# A nanobody against bacterial thioredoxin

Our target is bacterial thioredoxin: MASEHVVNVTAETFAQEVLQSDVPIIVDFWAEWCGPCKAIAPFYEQLAANYGGKVKVAKVNVDHAQNIAAKYGIQAIPTFIAFKGGQPVNQLRGASKGELEKLFANAAA

Our starting binder is this nanobody: QVQLVESGGALVQPGGSLRLSCAASGFTVRDKTMRWYRQAPGKEREWVAGMLSRSNITSYEDSVKGRFTISRDDARNTVYLQMNSLKPEDTAVYYCNVKIKDDYWGQGTQVTVSS

Co-folded model of the target and the binder:
Amino acid sequence: MASEHVVNVTAETFAQEVLQSDVPIIVDFWAEWCGPCKAIAPFYEQLAANYGGKVKVAKVNVDHAQNIAAKYGIQAIPTFIAFKGGQPVNQLRGASKGELEKLFANAAA
Amino acid sequence: QVQLVESGGALVQPGGSLRLSCAASGFTVRDKTMRWYRQAPGKEREWVAGMLSRSNITSYEDSVKGRFTISRDDARNTVYLQMNSLKPEDTAVYYCNVKIKDDYWGQGTQVTVSS
Repeated sequence: MASEHVVNVTAETFAQEVLQSDVPIIVDFWAEWCGPCKAIAPFYEQLAANYGGKVKVAKVNVDHAQNIAAKYGIQAIPTFIAFKGGQPVNQLRGASKGELEKLFANAAA
Repeated sequence: QVQLVESGGALVQPGGSLRLSCAASGFTVRDKTMRWYRQAPGKEREWVAGMLSRSNITSYEDSVKGRFTISRDDARNTVYLQMNSLKPEDTAVYYCNVKIKDDYWGQGTQVTVSS
């Protein structure tokens, strides 16, 4: 679910919100049926709040954006990708809180 | 009419392997997200694994990750759950699931892991 710190991005808005972002953006590829996706979501929200103003934070529901997931080679969910200048620069597969925090710190640097 | 029929449940020893099948009719499995659930005695039904429609994107419940693999055979309209390194706590009735408008379930297949 989207919050004030995490924007829902659709297949239609992905280019505008992610590829054309002028600040680093982290994207959570997830689905409603995915247990680990739901379990890590509160922590993702917390990190999004902590890095507000330095990093944009988004989520893409792969059930509704399958062509986007395919383009970026998503094979398992959750997967988090950091984008800078429209290019993927870092990626985390899985729901590790420690690795997710590192992904945010690296994107913000 | 939508139907899901699970098969392949058996009694196996700890450390063993088993492959469950979910034969589907009334829809094309490739076009829908397919899921496996299980229900152990006295517990609520819990999600085990899922595979996204028209892709190979998967996710697994933490206790089965690395041991179970969901797969799909489009030609046979069938979904599989390969279960390796089975443990007594994997003992459950396993259900195949699809959500079209409503959730559809099979009747389940019993997996028992015991020495």

We number each chain sequentially. Every structure and binding effect we discuss is a computed prediction, and none has been measured.

The site is mostly loops, with some helix. One stretch of the target runs from Trp33 to Pro36, another presents Val62, Asp63 and Gln66, and a third runs from Ile74 to Ile77. The nanobody's CDR2 reaches all three, while CDR1 and framework Trp47 also meet target Trp33.

Each candidate is made from the incumbent, the best design so far. Mutated residues always belong to the binder.

## CDR2 and its neighbours

We begin with glycine 50 to leucine, isoleucine 57 to arginine and threonine 58 to isoleucine. Gly50 grazes target Trp33, Ile57 lies along target residues 74 to 77, and Thr58 forms backbone hydrogen bonds with target Gln75 and Ile77.

The candidate scores far below the starting design, and no reliable binding arrangement emerges. Putting a charge where a hydrophobic side chain sat is one plausible cause.

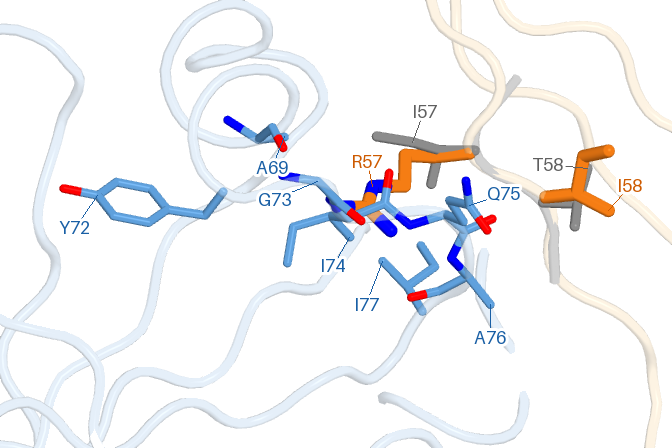
Isoleucine 57 to arginine and threonine 58 to isoleucine, overlaid on the earlier pose, with old side chains gray, new ones orange and target residues, including Ile74 to Ile77, blue. Throughout, dashed lines are the polar contacts of just the one model drawn; the text counts only contacts that most of the models share.

Next come arginine 35 to tryptophan, glycine 50 to tyrosine and asparagine 56 to threonine. Arg35 rests against target Trp33, which Gly50 grazes, and Asn56 just reaches target Gln75.

This set is predicted to be strongly deleterious. Its placement is uncertain, so we can only suspect that two new aromatic rings crowd target Trp33.

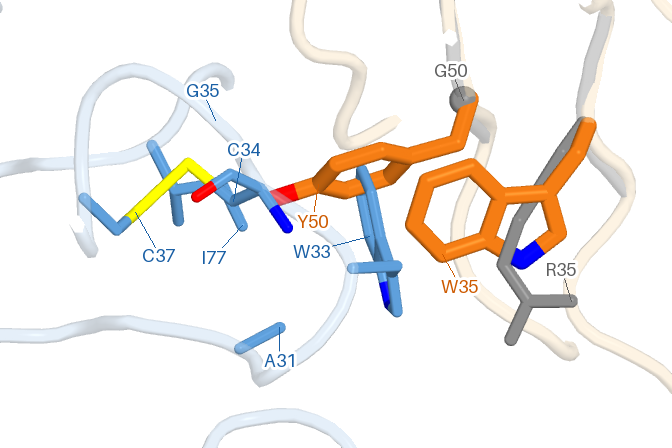
Glycine 50 to tyrosine and arginine 35 to tryptophan, overlaid on the earlier pose near target Trp33.

Now consider serine 55 to threonine, asparagine 56 to arginine and threonine 58 to valine. Ser55 has no lasting contact, Asn56 brushes target Gln75, and Thr58 pairs with the target backbone.

The result scores far above the start and becomes the incumbent. Thr55 now meets target Gln66, Arg56 stays peripheral, and Val58 keeps the backbone bonds while settling against target Ala76. Valine replaces threonine's hydroxyl with a methyl, which probably suits that nonpolar neighbour, although we cannot assign the gain to one mutation.

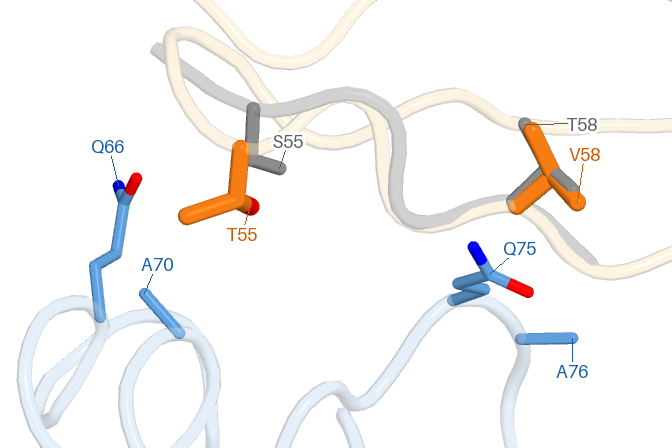
Threonine 58 to valine and serine 55 to threonine, with target Gln66, Gln75 and Ala76.

From here we try arginine 54 to asparagine, isoleucine 57 to leucine and valine 58 to threonine. Arg54 skims target Gln66, while Ile57 and Val58 line target residues 74 to 77.

The predicted effect is strongly deleterious, with no dependable model of the complex. Leucine's different branching may fit poorly, and threonine may give up the contact with target Ala76.

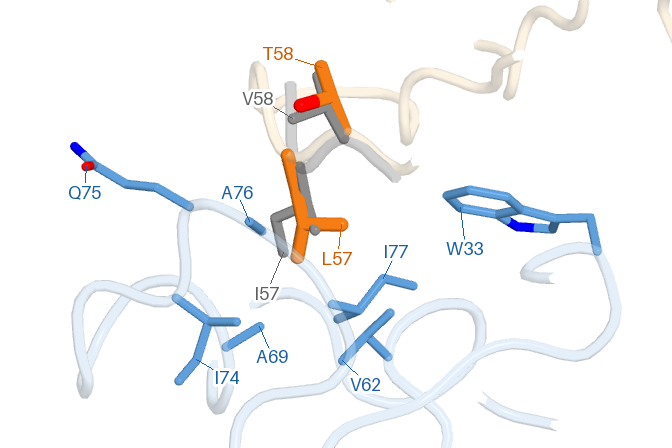
Isoleucine 57 to leucine and valine 58 to threonine, beside target Ile74 to Ile77.

## CDR3

What about aspartate 102 to arginine? Asp102 has no consistent contact with the target.

The mutation is predicted to be about neutral, and the incumbent stays. Arg102 finds no partner either, which probably explains why reversing the charge matters so little.

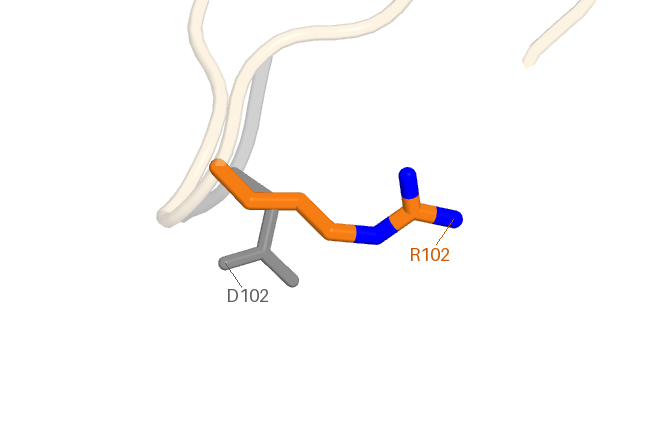
Aspartate 102 to arginine, with no target residue close enough to draw.

## Around target Trp33 and Asp63

This candidate combines leucine 52 to alanine, serine 53 to asparagine and serine 59 to leucine. Leu52 touches target Trp33, Val62, Asp63 and Gln66, and Ser53 hydrogen-bonds to that glutamine. Ser59 nestles among target Trp33, Cys34 and Ile77, hydrogen-bonding to the Ile77 backbone.

It scores far below the incumbent and cannot be placed reliably. Leucine at 59 is a reasonable suspect, since it adds bulk and removes the bonding hydroxyl.

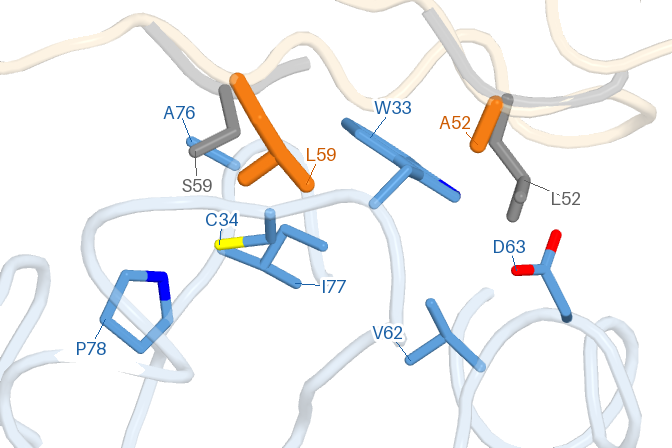
Serine 59 to leucine and leucine 52 to alanine, overlaid on the earlier pose near target Trp33, Asp63 and Ile77.

Now take leucine 52 to glycine alone, removing the side chain that spans target Trp33, Val62, Asp63 and Gln66.

This is predicted to be beneficial, and we carry it forward. Gly52 only grazes the target. Binder Thr33 loses its hydrogen bond to target Asp63, and binder Arg35 and Trp47 ease off target Trp33. In exchange, Ser53 gains a backbone hydrogen bond with target Gln66, and Ile57 reaches target Val62. Perhaps glycine lets CDR2 settle into a better fit.

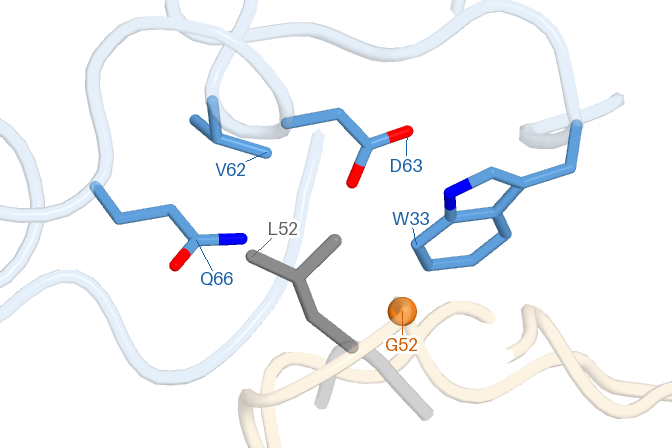
Leucine 52 to glycine, with target Trp33, Val62, Asp63 and Gln66.

We follow with threonine 33 to aspartate, glycine 52 to proline and serine 53 to threonine. Binder Thr33 leans on target Trp33, Gly52 brushes it, and Ser53 bonds to target Gln66.

Together they score far below the incumbent, leaving the binding geometry unresolved. Proline may distort the loop, and aspartate may repel target Asp63.

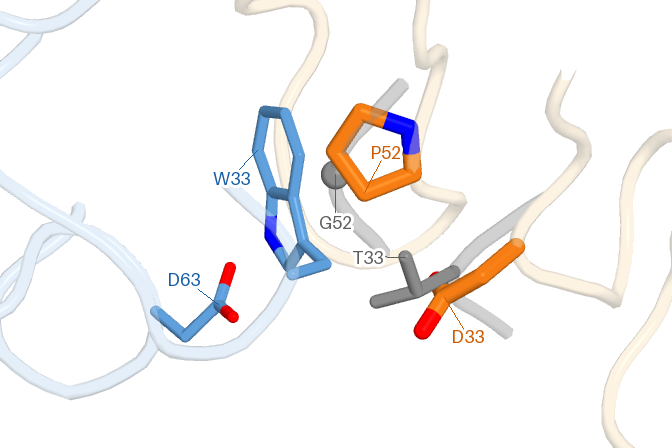
Threonine 33 to aspartate and glycine 52 to proline, with target Trp33 and Asp63.

Another candidate carries glycine 52 to serine, isoleucine 57 to leucine and valine 58 to threonine. Gly52 skims target Trp33 and Asp63, Ile57 contacts target Val62, Ile74, Ala76 and Ile77, and Val58 also touches that alanine.

The combination is predicted to be strongly deleterious. Ser52 meets target Trp33, but Leu57 trades target Ala76 and Ile77 for Gln75. Thr58 keeps only its backbone bonds, and Ser53 loses its bond to target Gln66. Poorer packing around target Ala76 likely contributes.

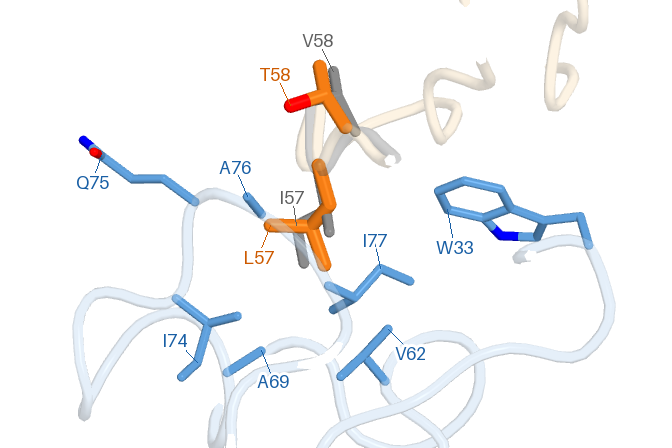
Isoleucine 57 to leucine and valine 58 to threonine, with target Val62 and Ile74 to Ile77.

Here we have glycine 52 to methionine, arginine 56 to histidine and serine 59 to leucine. Gly52 and Arg56 touch the target lightly, whereas Ser59 bonds to the backbone of target Ile77.

This scores far below the incumbent, and no convincing complex emerges. Leucine again removes the hydroxyl at 59, and methionine may undo whatever glycine allowed.

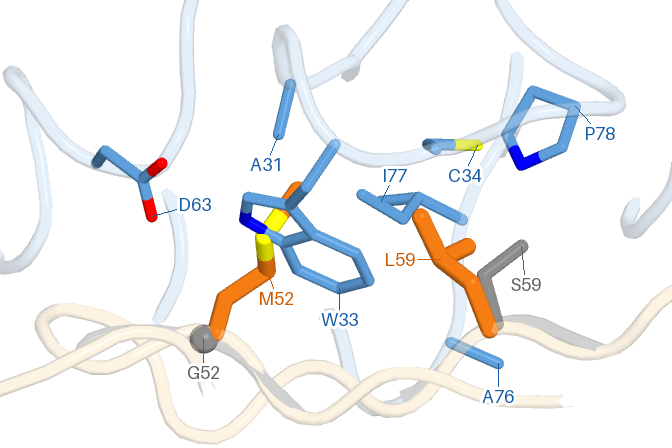
Serine 59 to leucine and glycine 52 to methionine, overlaid on the earlier pose near target Trp33, Cys34 and Ile77.

## CDR1 and the residues facing target Trp33

Let us look at threonine 33 to glutamate by itself. The binder's threonine sits against target Trp33.

The mutation is predicted to be deleterious. Glu33 keeps that contact but brings a negative charge near target Asp63, so repulsion is the likely cost. Binder Trp47 and Ile57 gain contacts with target Trp33, while Ser53 loses its bond to target Gln66 and Ile57 leaves target Ile74.

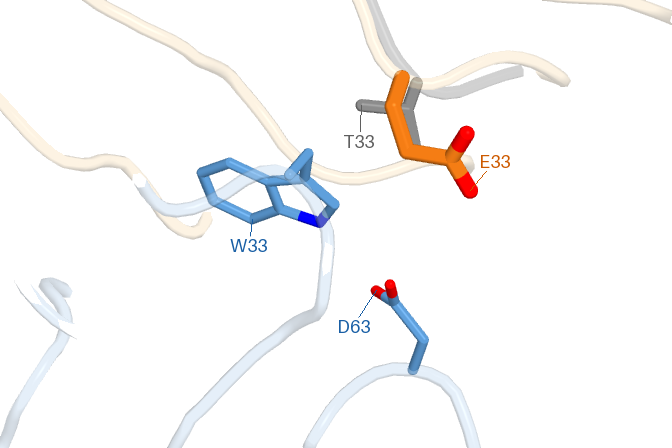
Threonine 33 to glutamate, with target Trp33 and Asp63.

Next are threonine 33 to aspartate, arginine 35 to valine and serine 59 to threonine. All three original residues touch target Trp33, Arg35 only faintly.

The candidate scores far below the incumbent. Asp33 also sits near target Asp63, suggesting the same repulsion. Thr59 keeps the bond to target Ile77 but exchanges target Trp33 for Pro36. Although binder Trp47 gains contacts, Ser53 loses its bond to target Gln66 and Val58 slips off target Ala76.

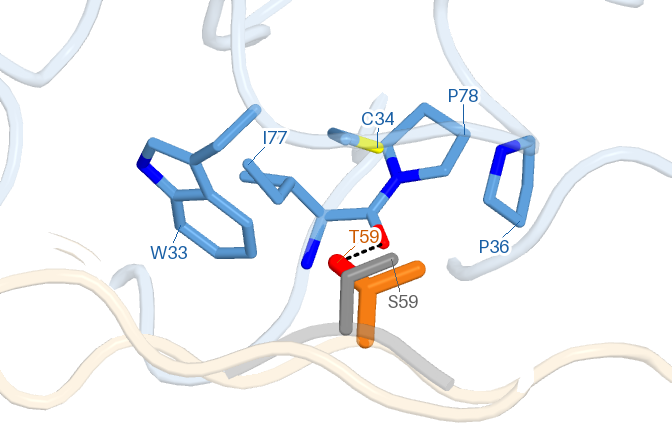
Serine 59 to threonine, with target Trp33, Cys34, Pro36 and Ile77.

Consider glycine 50 to leucine, methionine 51 to lysine and valine 58 to methionine. Gly50 and Met51 just reach target Trp33, and Val58 lies against target Ala76.

These mutations are predicted to be strongly deleterious, and we have no trustworthy contacts to interpret. Each candidate that enlarges Gly50 has fared this way, hinting at limited room, but other mutations always came along.

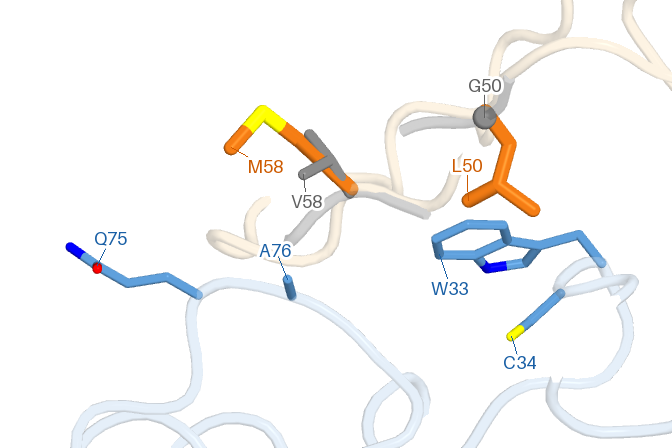
Valine 58 to methionine and glycine 50 to leucine, overlaid on the earlier pose near target Trp33 and Ala76.

How does arginine 35 to tyrosine fare? In the incumbent, Arg35 makes only glancing contact with target Trp33.

It scores below the incumbent. Tyr35 does rest against the tryptophan, but binder Trp47 loses contact with target Gly35. The new ring may gain its contact at its neighbour's expense.

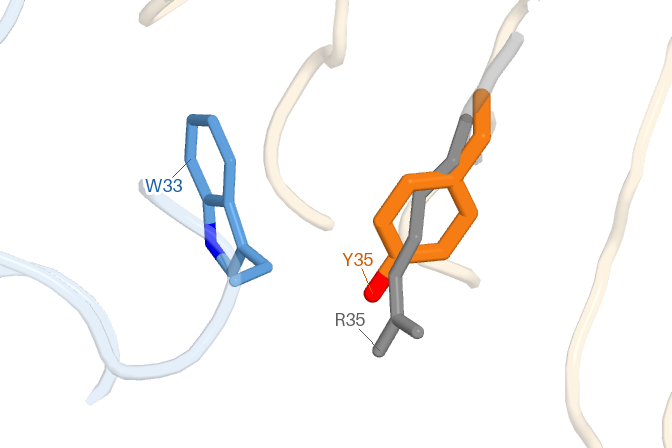
Arginine 35 to tyrosine, with target Trp33.

## Near target Gln66

We turn to arginine 30 to tyrosine, serine 53 to histidine and aspartate 102 to arginine. Of the original residues, only Ser53 steadily engages the target, through its backbone hydrogen bond with Gln66.

The candidate scores above the incumbent and replaces it. His53 keeps that bond and adds packing against target Asp63, while Tyr30 and Arg102 make no lasting contact. Histidine is the likeliest contributor, especially as the mutation at 102 looked neutral alone, but it is never tested separately.

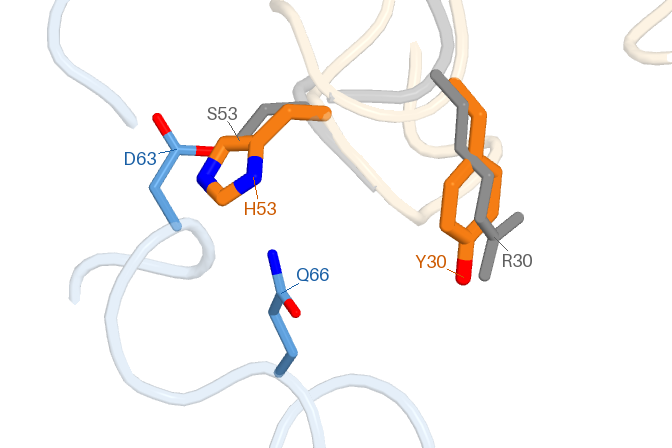
Serine 53 to histidine and arginine 30 to tyrosine, with target Asp63 and Gln66.

Now take glycine 52 to leucine, isoleucine 57 to leucine and valine 58 to threonine. Gly52 grazes target Trp33 and Asp63, while Ile57 and Val58 cover the patch around target Ala76.

The predicted effect is strongly deleterious. Leu52 touches target Trp33, Val62 and Asp63, and Leu57 keeps its predecessor's partners. However, Thr58 loses target Ala76, and His53 leaves target Asp63 and rests against Gln66 without the hydrogen bond. Those losses may outweigh the added packing.

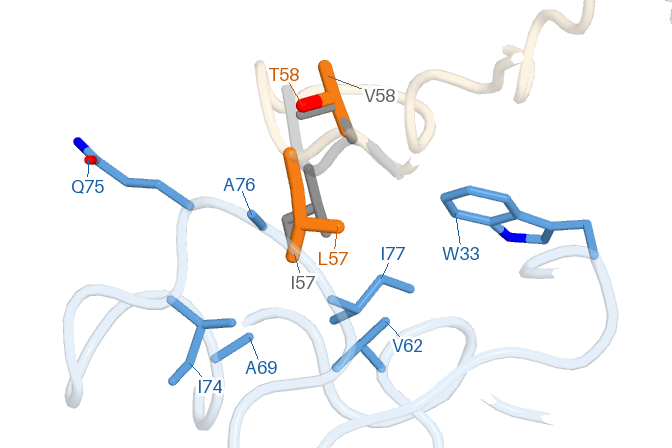
Isoleucine 57 to leucine and valine 58 to threonine, near target Val62, Ala76 and Ile77.

## What this target wants

The best design overall, which scores far above the start, is: QVQLVESGGALVQPGGSLRLSCAASGFTVYDKTMRWYRQAPGKEREWVAGMGHRTRIVSYEDSVKGRFTISRDDARNTVYLQMNSLKPEDTAVYYCNVKIKRDYWGQGTQVTVSS

It carries Tyr30, Gly52, His53, Thr55, Arg56, Val58 and Arg102, and its interface is predicted with confidence.

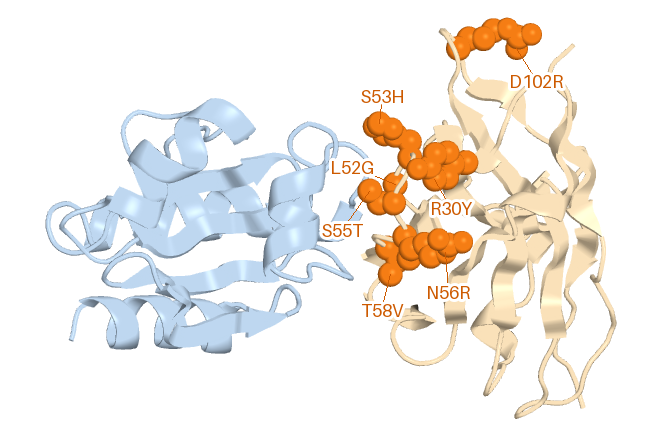
The whole final complex, with the target pale blue, the binder pale orange and side chains that differ from the start as orange spheres.

The predictions favor an interface carried by binder positions 57 to 59. Isoleucine at 57 covers target Val62, Ile74, Ala76 and Ile77. Valine at 58 pairs with the target backbone and offers Ala76 a nonpolar surface. Serine at 59 supplies a small side chain that hydrogen-bonds to the backbone of target Ile77.

Around that core, they favor glycine at 52, histidine at 53 against target Asp63, and threonine at 55 against target Gln66. Uncharged Thr33 rests on target Trp33, and framework Trp47 covers target Gly35 and Pro36.

They disfavor an acidic residue at binder position 33 and tyrosine at 35. With less certainty, because the mutations came in groups, they also disfavor bulk at 50 or 59, and leucine at 57 paired with threonine at 58. In these models, a well-seated CDR2 appears to matter more than extra contact with target Trp33.